The target is a ferritin-like diiron domain-containing protein from Archaea, and the sequence used here may be only one domain of it. The binding site lies on helices whose surface mixes many acidic side chains with leucines and tyrosines.

The target sequence is: MTNNNIIEKMNLALGWELRAINMYAHYSANVKGIHRLQLSPMFNTEMTESIEHADIVRKGIVQLGGIPVTERNVHQIIHTTNYKDMLNYSLETEAKAAEVYGELLEIIERSDEQDLYDSIEQIYLAELRSIEEIRLLVDD

The binder is a nanobody (VHH), with the starting sequence: QVQLQESGGGLVQAGGSLRLSCAASGNIKSLGAMGWYRQAPGKEREFVAAISSSGNTEYADSVKGRFTISRDNAKNTVYLQMNSLKPEDTAVYYCASLRKWYWGQGTQVTVSS

Co-folded model of the target and the binder:
Amino acid sequence: MTNNNIIEKMNLALGWELRAINMYAHYSANVKGIHRLQLSPMFNTEMTESIEHADIVRKGIVQLGGIPVTERNVHQIIHTTNYKDMLNYSLETEAKAAEVYGELLEIIERSDEQDLYDSIEQIYLAELRSIEEIRLLVDD
Amino acid sequence: QVQLQESGGGLVQAGGSLRLSCAASGNIKSLGAMGWYRQAPGKEREFVAAISSSGNTEYADSVKGRFTISRDNAKNTVYLQMNSLKPEDTAVYYCASLRKWYWGQGTQVTVSS
Repeated sequence: MTNNNIIEKMNLALGWELRAINMYAHYSANVKGIHRLQLSPMFNTEMTESIEHADIVRKGIVQLGGIPVTERNVHQIIHTTNYKDMLNYSLETEAKAAEVYGELLEIIERSDEQDLYDSIEQIYLAELRSIEEIRLLVDD
Repeated sequence: QVQLQESGGGLVQAGGSLRLSCAASGNIKSLGAMGWYRQAPGKEREFVAAISSSGNTEYADSVKGRFTISRDNAKNTVYLQMNSLKPEDTAVYYCASLRKWYWGQGTQVTVSS
């Protein structure tokens, strides 16, 4: 009996969340000019949400008997001080996370893990909301 | 294949209320999370609200506190209660299945000043 497929996908999601934490912390510190007043707090909020999502996923992996990854995934975080680039890279990251969570929901649906399903579904919806809010900022 | 049908749109004065309904039919066993999006003329479609299969909700900042999404799983229907409507809420409102991205054809909401 194996939760290995679920654990593998959850670790993929965790890797993206750990990368998002680092990316948002980086952009929060590097955004400059007049946009800093609004965007630095927004990036900090997204970082905090990613920390919360990572914690949910990490604990879920342990409950399934897996070992959570301790490193973010290897996709490069691109340094920039251009706020539109920051927002577009954030959109790409959120879109990738949403894709992973959507695939994870398909897998969990076939198991008896209803509490896990509910937790991941809630994260998925939060990702969809974040994508929209960031898209509106890019379109300014 | 799933079909989504919106209803309940119309013309309403600013400050008024409307309730939208979205009925799902067809192969509905795996609908999952549902949501509402809207599209004003000349703008991209934007997120309004979502509801999970267990009833948890998310809202766009622009509608939080004024709109309420709900669902009746026995009727395979999702609702959007829209209160304190503003002219800026004028749009075509679309219902969506958020797992499979099935879309309805939309219902027009027009808020006059």

All structures are model-generated, and effects on binding are predicted from those models rather than measured. Numbering runs sequentially along each chain and follows no antibody scheme. Residues cited up to position 101 belong to the binder, and those from 102 onward to the target. Each step mutates the best design so far, called the reference.

At the outset, Ala33 of CDR1 rests against the target's Glu121 and Leu125. In CDR2, Ser53 hydrogen-bonds to Glu121 and Glu58 pairs with Arg129. CDR3 sets Leu98 and Trp101 against Leu128, while Arg99 and Lys100 form salt bridges with Glu106. Framework Phe47 lies across Arg129 and Glu132.

The first step combines K29L, A33T and N56S, and predicted binding is greatly reduced. The variant cannot be placed reliably on the target. Lys29 has no lasting contact to lose, whereas Asn56 hydrogen-bonds to Gln122. Ala33 sits against Glu121 and Leu125, where a branched threonine may not fit, although the three effects cannot be separated here.

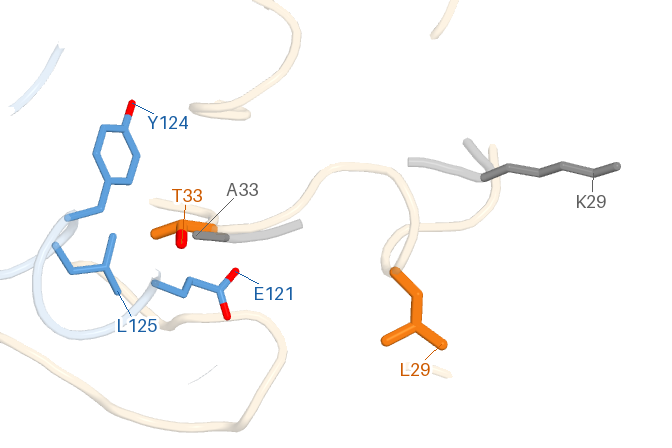
A33T and K29L are laid onto the earlier pose with target Glu121, Tyr124 and Leu125, with old side chains gray, new ones orange and target residues blue. These views use one predicted model apiece and draw its polar contacts as dashes; the discussion ignores those that don't recur across predictions.

Next, N56S, E58K and W101F give a much poorer predicted binder, again without a dependable pose. Lysine at 58 would replace a salt bridge to Arg129 with a like charge. Phenylalanine at 101 also offers Leu128 a smaller ring, and either change could contribute.

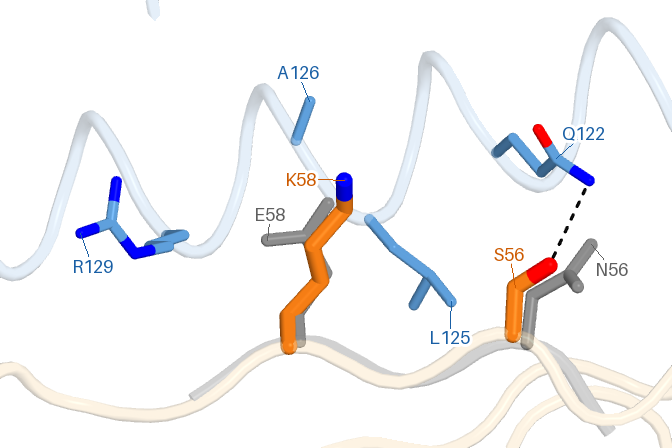
E58K and N56S are shown with target Gln122, Leu125 and Arg129.

With S53R and R99L, predicted binding is improved. Arg53 keeps the backbone hydrogen bond to Glu121 and reaches further than serine, lying along Tyr117, hydrogen-bonding to Gln114 and forming a salt bridge with Asp118. Leu99 gives up the arginine's salt bridges to Glu106 and Glu109 but settles against Gly102, Leu105, Glu106 and Tyr124. This suggests that a largely nonpolar patch lies beside those glutamates and suits an aliphatic side chain. Both mutations enter the reference.

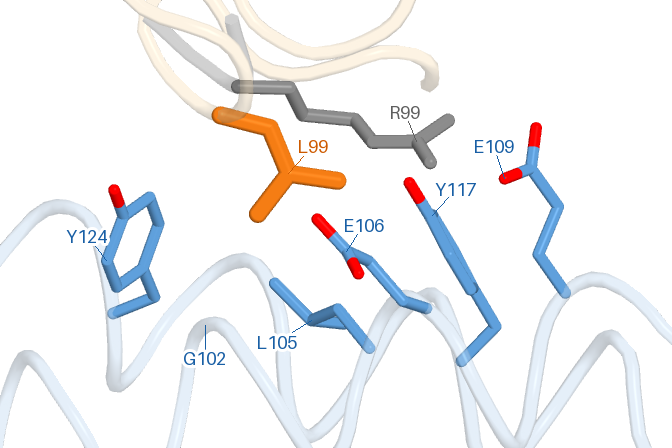
R99L is shown with target Gly102, Leu105, Glu106, Glu109 and Tyr124.

The pair R53G and K100R is computed to be strongly unfavorable. Gly53 retains only the backbone bond to Glu121, abandoning Gln114, Tyr117 and Asp118. Arg100 pairs with Glu109 instead of Glu106, and Leu99 loses contact with Tyr124. Since position 100 merely exchanges partners, removal of the Arg53 side chain seems the likelier cost.

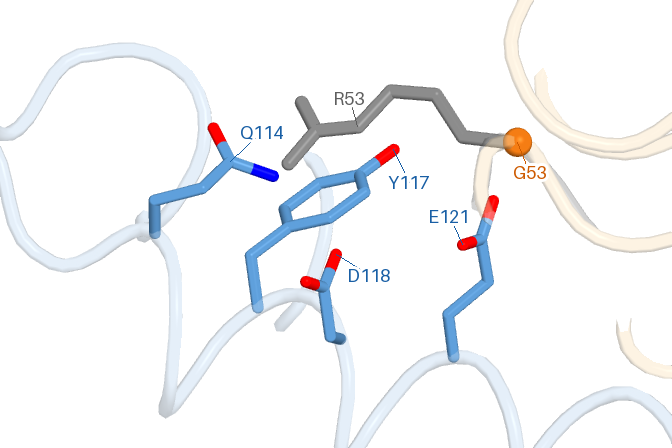
R53G is shown with target Gln114, Tyr117, Asp118 and Glu121.

S54A and N56Q, both in CDR2, yield a better predicted binder. Ala54 rests against Asp118, which the serine only grazed, while Gln56 merely brushes Gln122 and Leu125, where asparagine had lain against Gln122. These small shifts do not clearly explain the gain. The pair is carried forward.

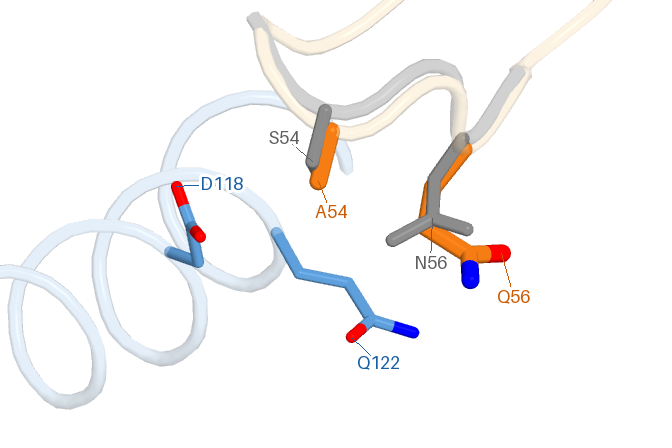
N56Q and S54A are shown with target Asp118 and Gln122.

After K29L and Q56S, predicted binding is essentially unchanged, and the reference stands. Position 29 stays clear of the target, and Ser56 rests against Gln122. Both residues also appeared in the first step, so their tolerance here points to A33T as the problem there, albeit in a different background.

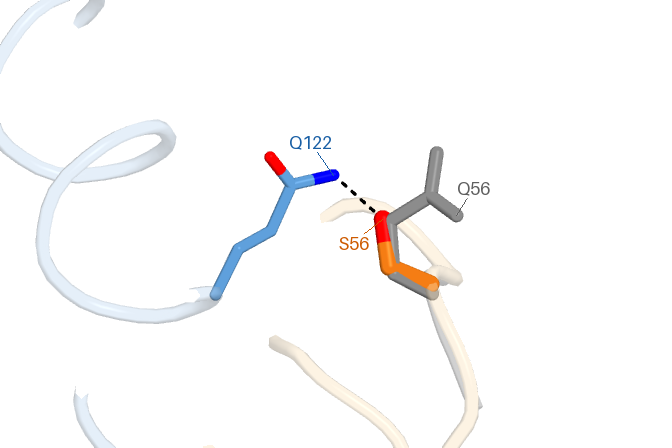
Q56S is shown with target Gln122.

Introducing A33D and L98I sharply reduces predicted binding and leaves no trustworthy pose. Aspartate at 33 would put a negative charge beside Glu121 and against nonpolar Leu125. Leu98 hydrogen-bonds through its backbone to Tyr124 and contacts Leu128, an arrangement that isoleucine's branching near the backbone might also disturb.

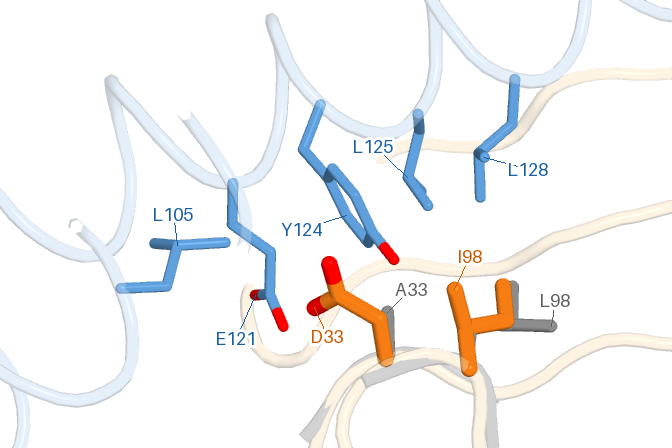
L98I and A33D are laid onto the earlier pose with target Glu121, Tyr124, Leu125 and Leu128.

R53A, L98N and L99R are together computed to be highly unfavorable, and the binder's placement becomes uncertain. Alanine cannot reproduce the reach of Arg53, asparagine brings a polar amide to Leu128, and arginine returns a charge to the patch around Leu105. Any of these could be costly.

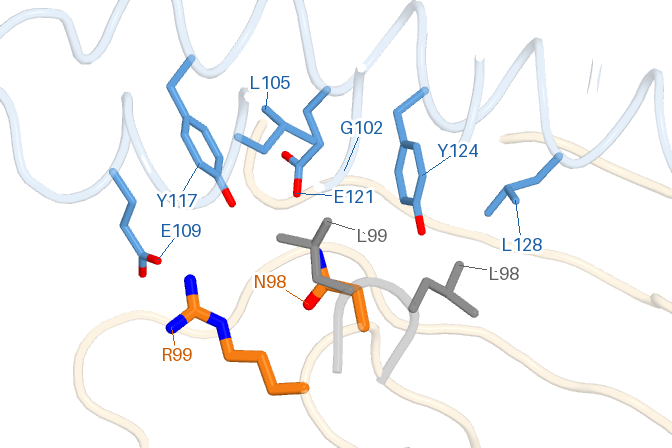
L98N and L99R are laid onto the earlier pose with target Gly102, Leu105, Tyr124 and Leu128.

The CDR3 mutations L98V and K100S make a poorer predicted binder. Val98 preserves the backbone bond to Tyr124 and the contact with Leu128, and Ser100 loses what was only a glancing contact with Glu106. The contacts explain little, but valine may fill the space less well, and serine removes a positive charge near an acidic surface.

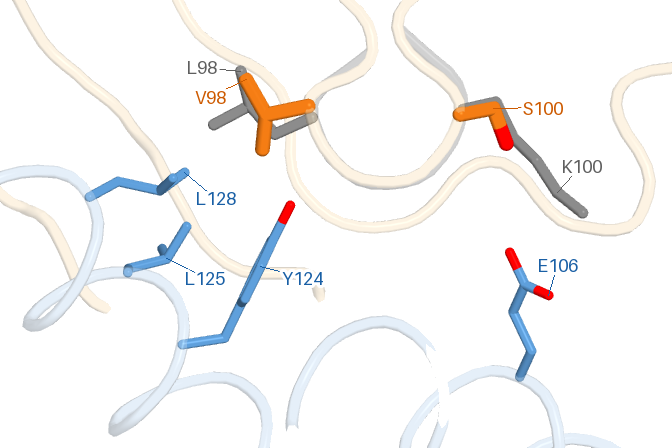
L98V and K100S are shown with target Glu106, Tyr124 and Leu128.

When R53Y is paired with K100Y, predicted binding is much reduced and no reliable complex emerges. Both mutations replace a flexible, positive side chain with a rigid aromatic ring near target carboxylates. In particular, Tyr53 could not sustain the salt bridge to Asp118.

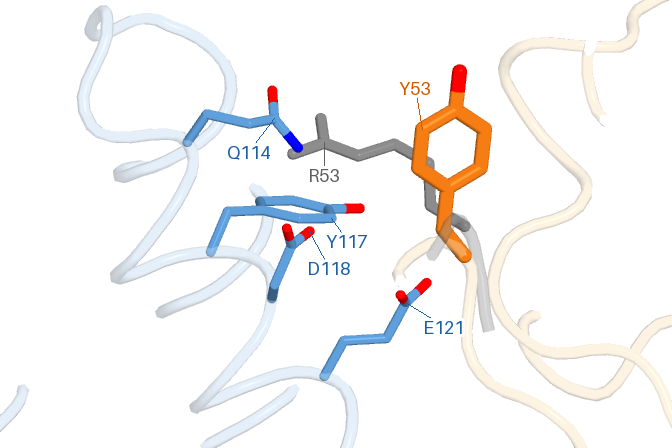
R53Y is shown with target Gln114, Tyr117, Asp118 and Glu121.

The combination of R53H and L99I is computed to be unfavorable. His53 keeps only the backbone bond to Glu121, and neighboring Ala54 loses its contact with Asp118. Ile99 still occupies the patch, touching Leu105, Glu106 and Tyr124, and Trp101 gains a hydrogen bond to Tyr124. The loss therefore probably arises at 53, where histidine is shorter and mostly uncharged.

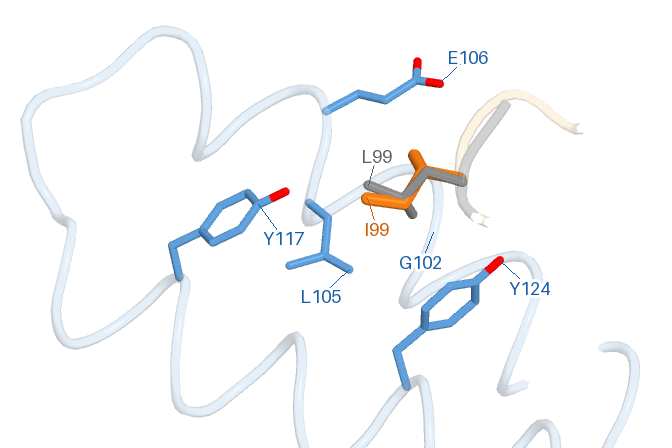
L99I is shown with target Gly102, Leu105, Glu106 and Tyr124.

G32F with K100G produces a far poorer predicted binder whose pose is unresolved. Gly32 of CDR1 skims Tyr117 and Glu121, and there may be no room for a phenyl ring. Gly100 additionally removes a positive charge and may loosen CDR3.

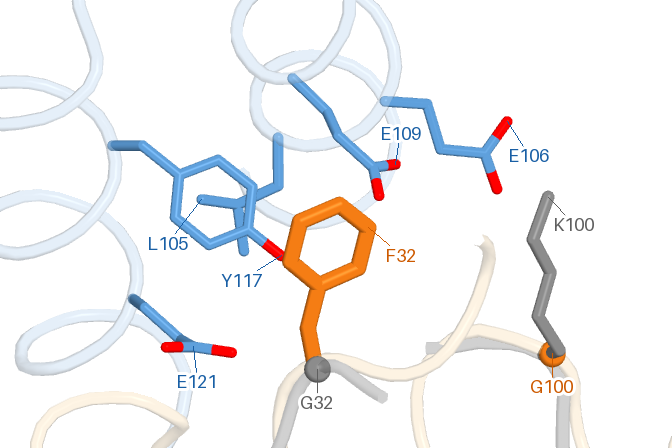
G32F and K100G are laid onto the earlier pose with target Glu106, Glu109, Tyr117 and Glu121.

A50S, Q56S and L99I together improve predicted binding. Ile99 meets Gly102, Leu105 and Tyr124 as leucine did, and Trp101 again acquires a hydrogen bond to Tyr124, this time with Arg53 present. CDR2 becomes less closely packed: Ser50 leaves Leu125 and grazes Arg129, Ser56 only brushes Gln122, and Ser52, Ala54 and Glu58 each lose a contact. Because the tryptophan bond appears in both Ile99 variants, isoleucine may help to position CDR3, but its share of the gain is not isolated. All three mutations join the reference.

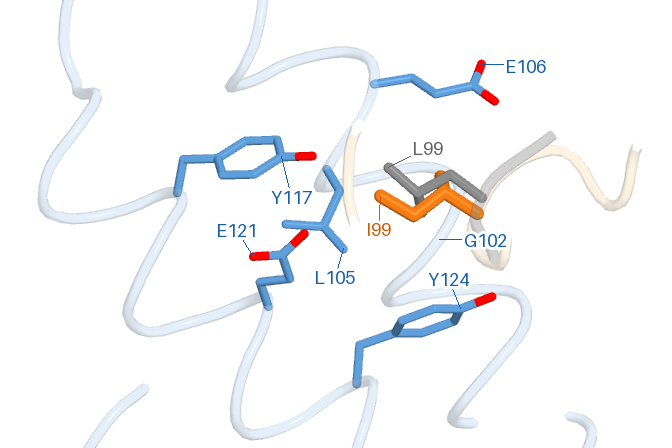
L99I is shown with target Gly102, Leu105, Glu106 and Tyr124.

For R53L and S56I, predicted binding is reduced. Leu53 contacts Tyr117 and Arg110 and keeps the backbone bond to Glu121, but cannot bond to Gln114 or Asp118. Ile56 lies against Gln122, and Ser52 regains contact with Glu121. The added packing apparently does not repay the loss of arginine's polar interactions.

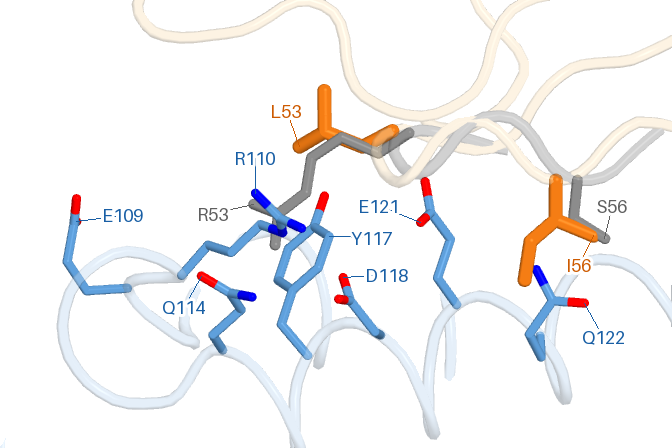
R53L and S56I are shown with target Arg110, Gln114, Tyr117, Asp118 and Gln122.

The set S52T, R53S and K100G is a poorer predicted binder than the reference. Thr52 fits more closely against Glu121 and Leu125. Ser53 recovers its side-chain hydrogen bond to Glu121 and touches Arg110, but relinquishes Gln114, Tyr117 and Asp118, while Gly100 hardly reaches Glu106. A pose survives with Gly100, which suggests that G32F was the more disruptive mutation in their earlier pairing.

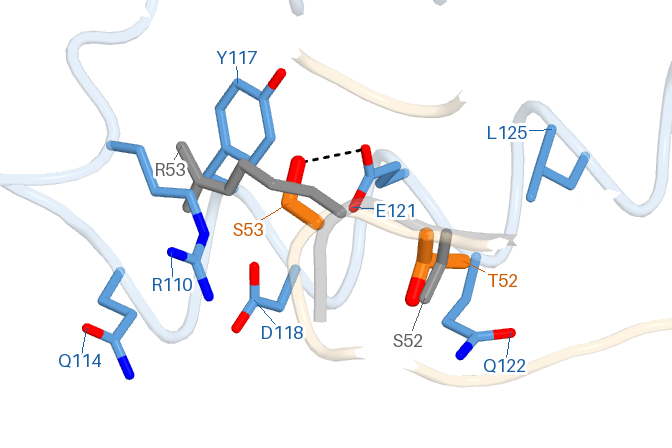
R53S and S52T are shown with target Gln114, Tyr117, Asp118, Glu121 and Leu125.

S30T and W101L are jointly computed to be unfavorable. Ser30 of CDR1 hydrogen-bonds to Glu109, whereas threonine only grazes it despite retaining a hydroxyl. Leu101 makes no persistent contact, so both the bond to Tyr124 and the packing against Leu128 disappear. Leucine lacks the indole's breadth and its NH donor, which plausibly accounts for part of the loss.

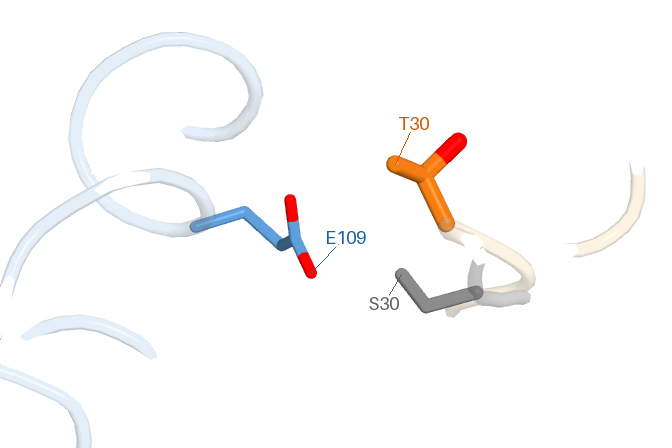
S30T is shown with target Glu109.

Mutating CDR1 with S30Q and A33L greatly reduces predicted binding, and the complex cannot be modelled with confidence. Glutamine may be too long to reproduce the serine's bond to Glu109. Leucine would suit Leu125 chemically, but the backbone of Ala33 is close enough to hydrogen-bond to Glu121, which probably leaves little space for a larger side chain.

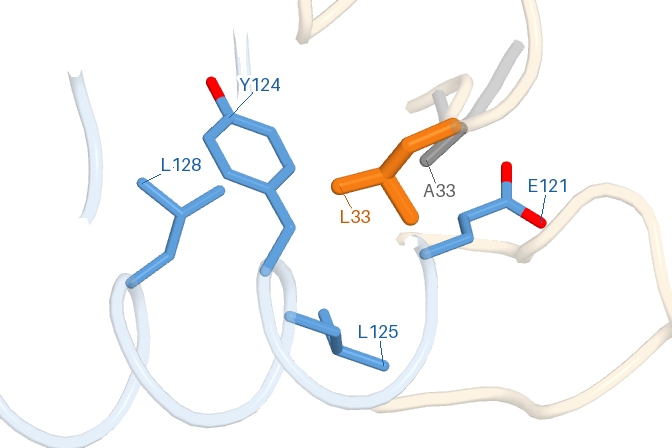
A33L is shown with target Glu121, Tyr124, Leu125 and Leu128.

A33W, K100Y and W101L give a much poorer predicted binder with no settled pose. Tryptophan would crowd position 33 further, tyrosine removes the positive charge beside Glu106, and leucine removes the indole that engages Tyr124 and Leu128.

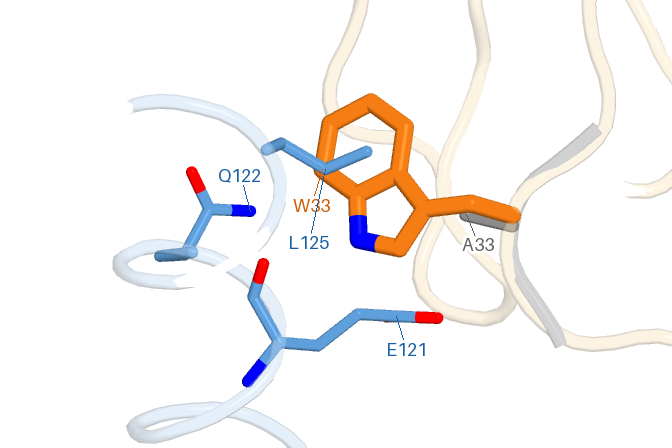
A33W is laid onto the earlier pose with target Glu121, Gln122 and Leu125.

The best design overall is thus the reference established by A50S, Q56S and L99I. It differs from the start by A50S, S53R, S54A, N56S and R99I, and is a far better predicted binder with a confidently modelled interface.

Its sequence is: QVQLQESGGGLVQAGGSLRLSCAASGNIKSLGAMGWYRQAPGKEREFVASISRAGSTEYADSVKGRFTISRDNAKNTVYLQMNSLKPEDTAVYYCASLIKWYWGQGTQVTVSS

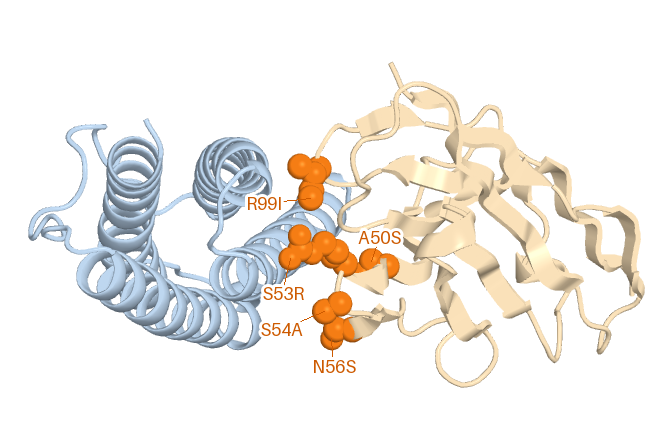
The whole final complex is shown with the target in pale blue, the binder in pale orange and the side chains that differ from the start as orange spheres.

Against this target, the predictions favor a nonpolar core with well-placed polar contacts around it. Position 53 is best served by arginine, which spans Gln114, Tyr117 and Asp118; every variant that replaces it fares worse, though always alongside other mutations. CDR3 favors leucine at 98 against Leu128, isoleucine or leucine at 99 against Gly102, Leu105 and Tyr124, and tryptophan at 101 to combine packing with a hydrogen bond. Position 33 appears to need the small alanine, since no variant with a larger residue there keeps a reliable pose. With less direct support, the predictions favor keeping Ser30 beside Glu109, Lys100 beside Glu106, and Phe47 and Glu58 against Arg129, while positions 29 and 56 tolerate some variation. They argue against bulk at 32 or 33, against like charges facing Glu121 or Arg129, and against choosing a positive residue at 99 simply because glutamates lie nearby.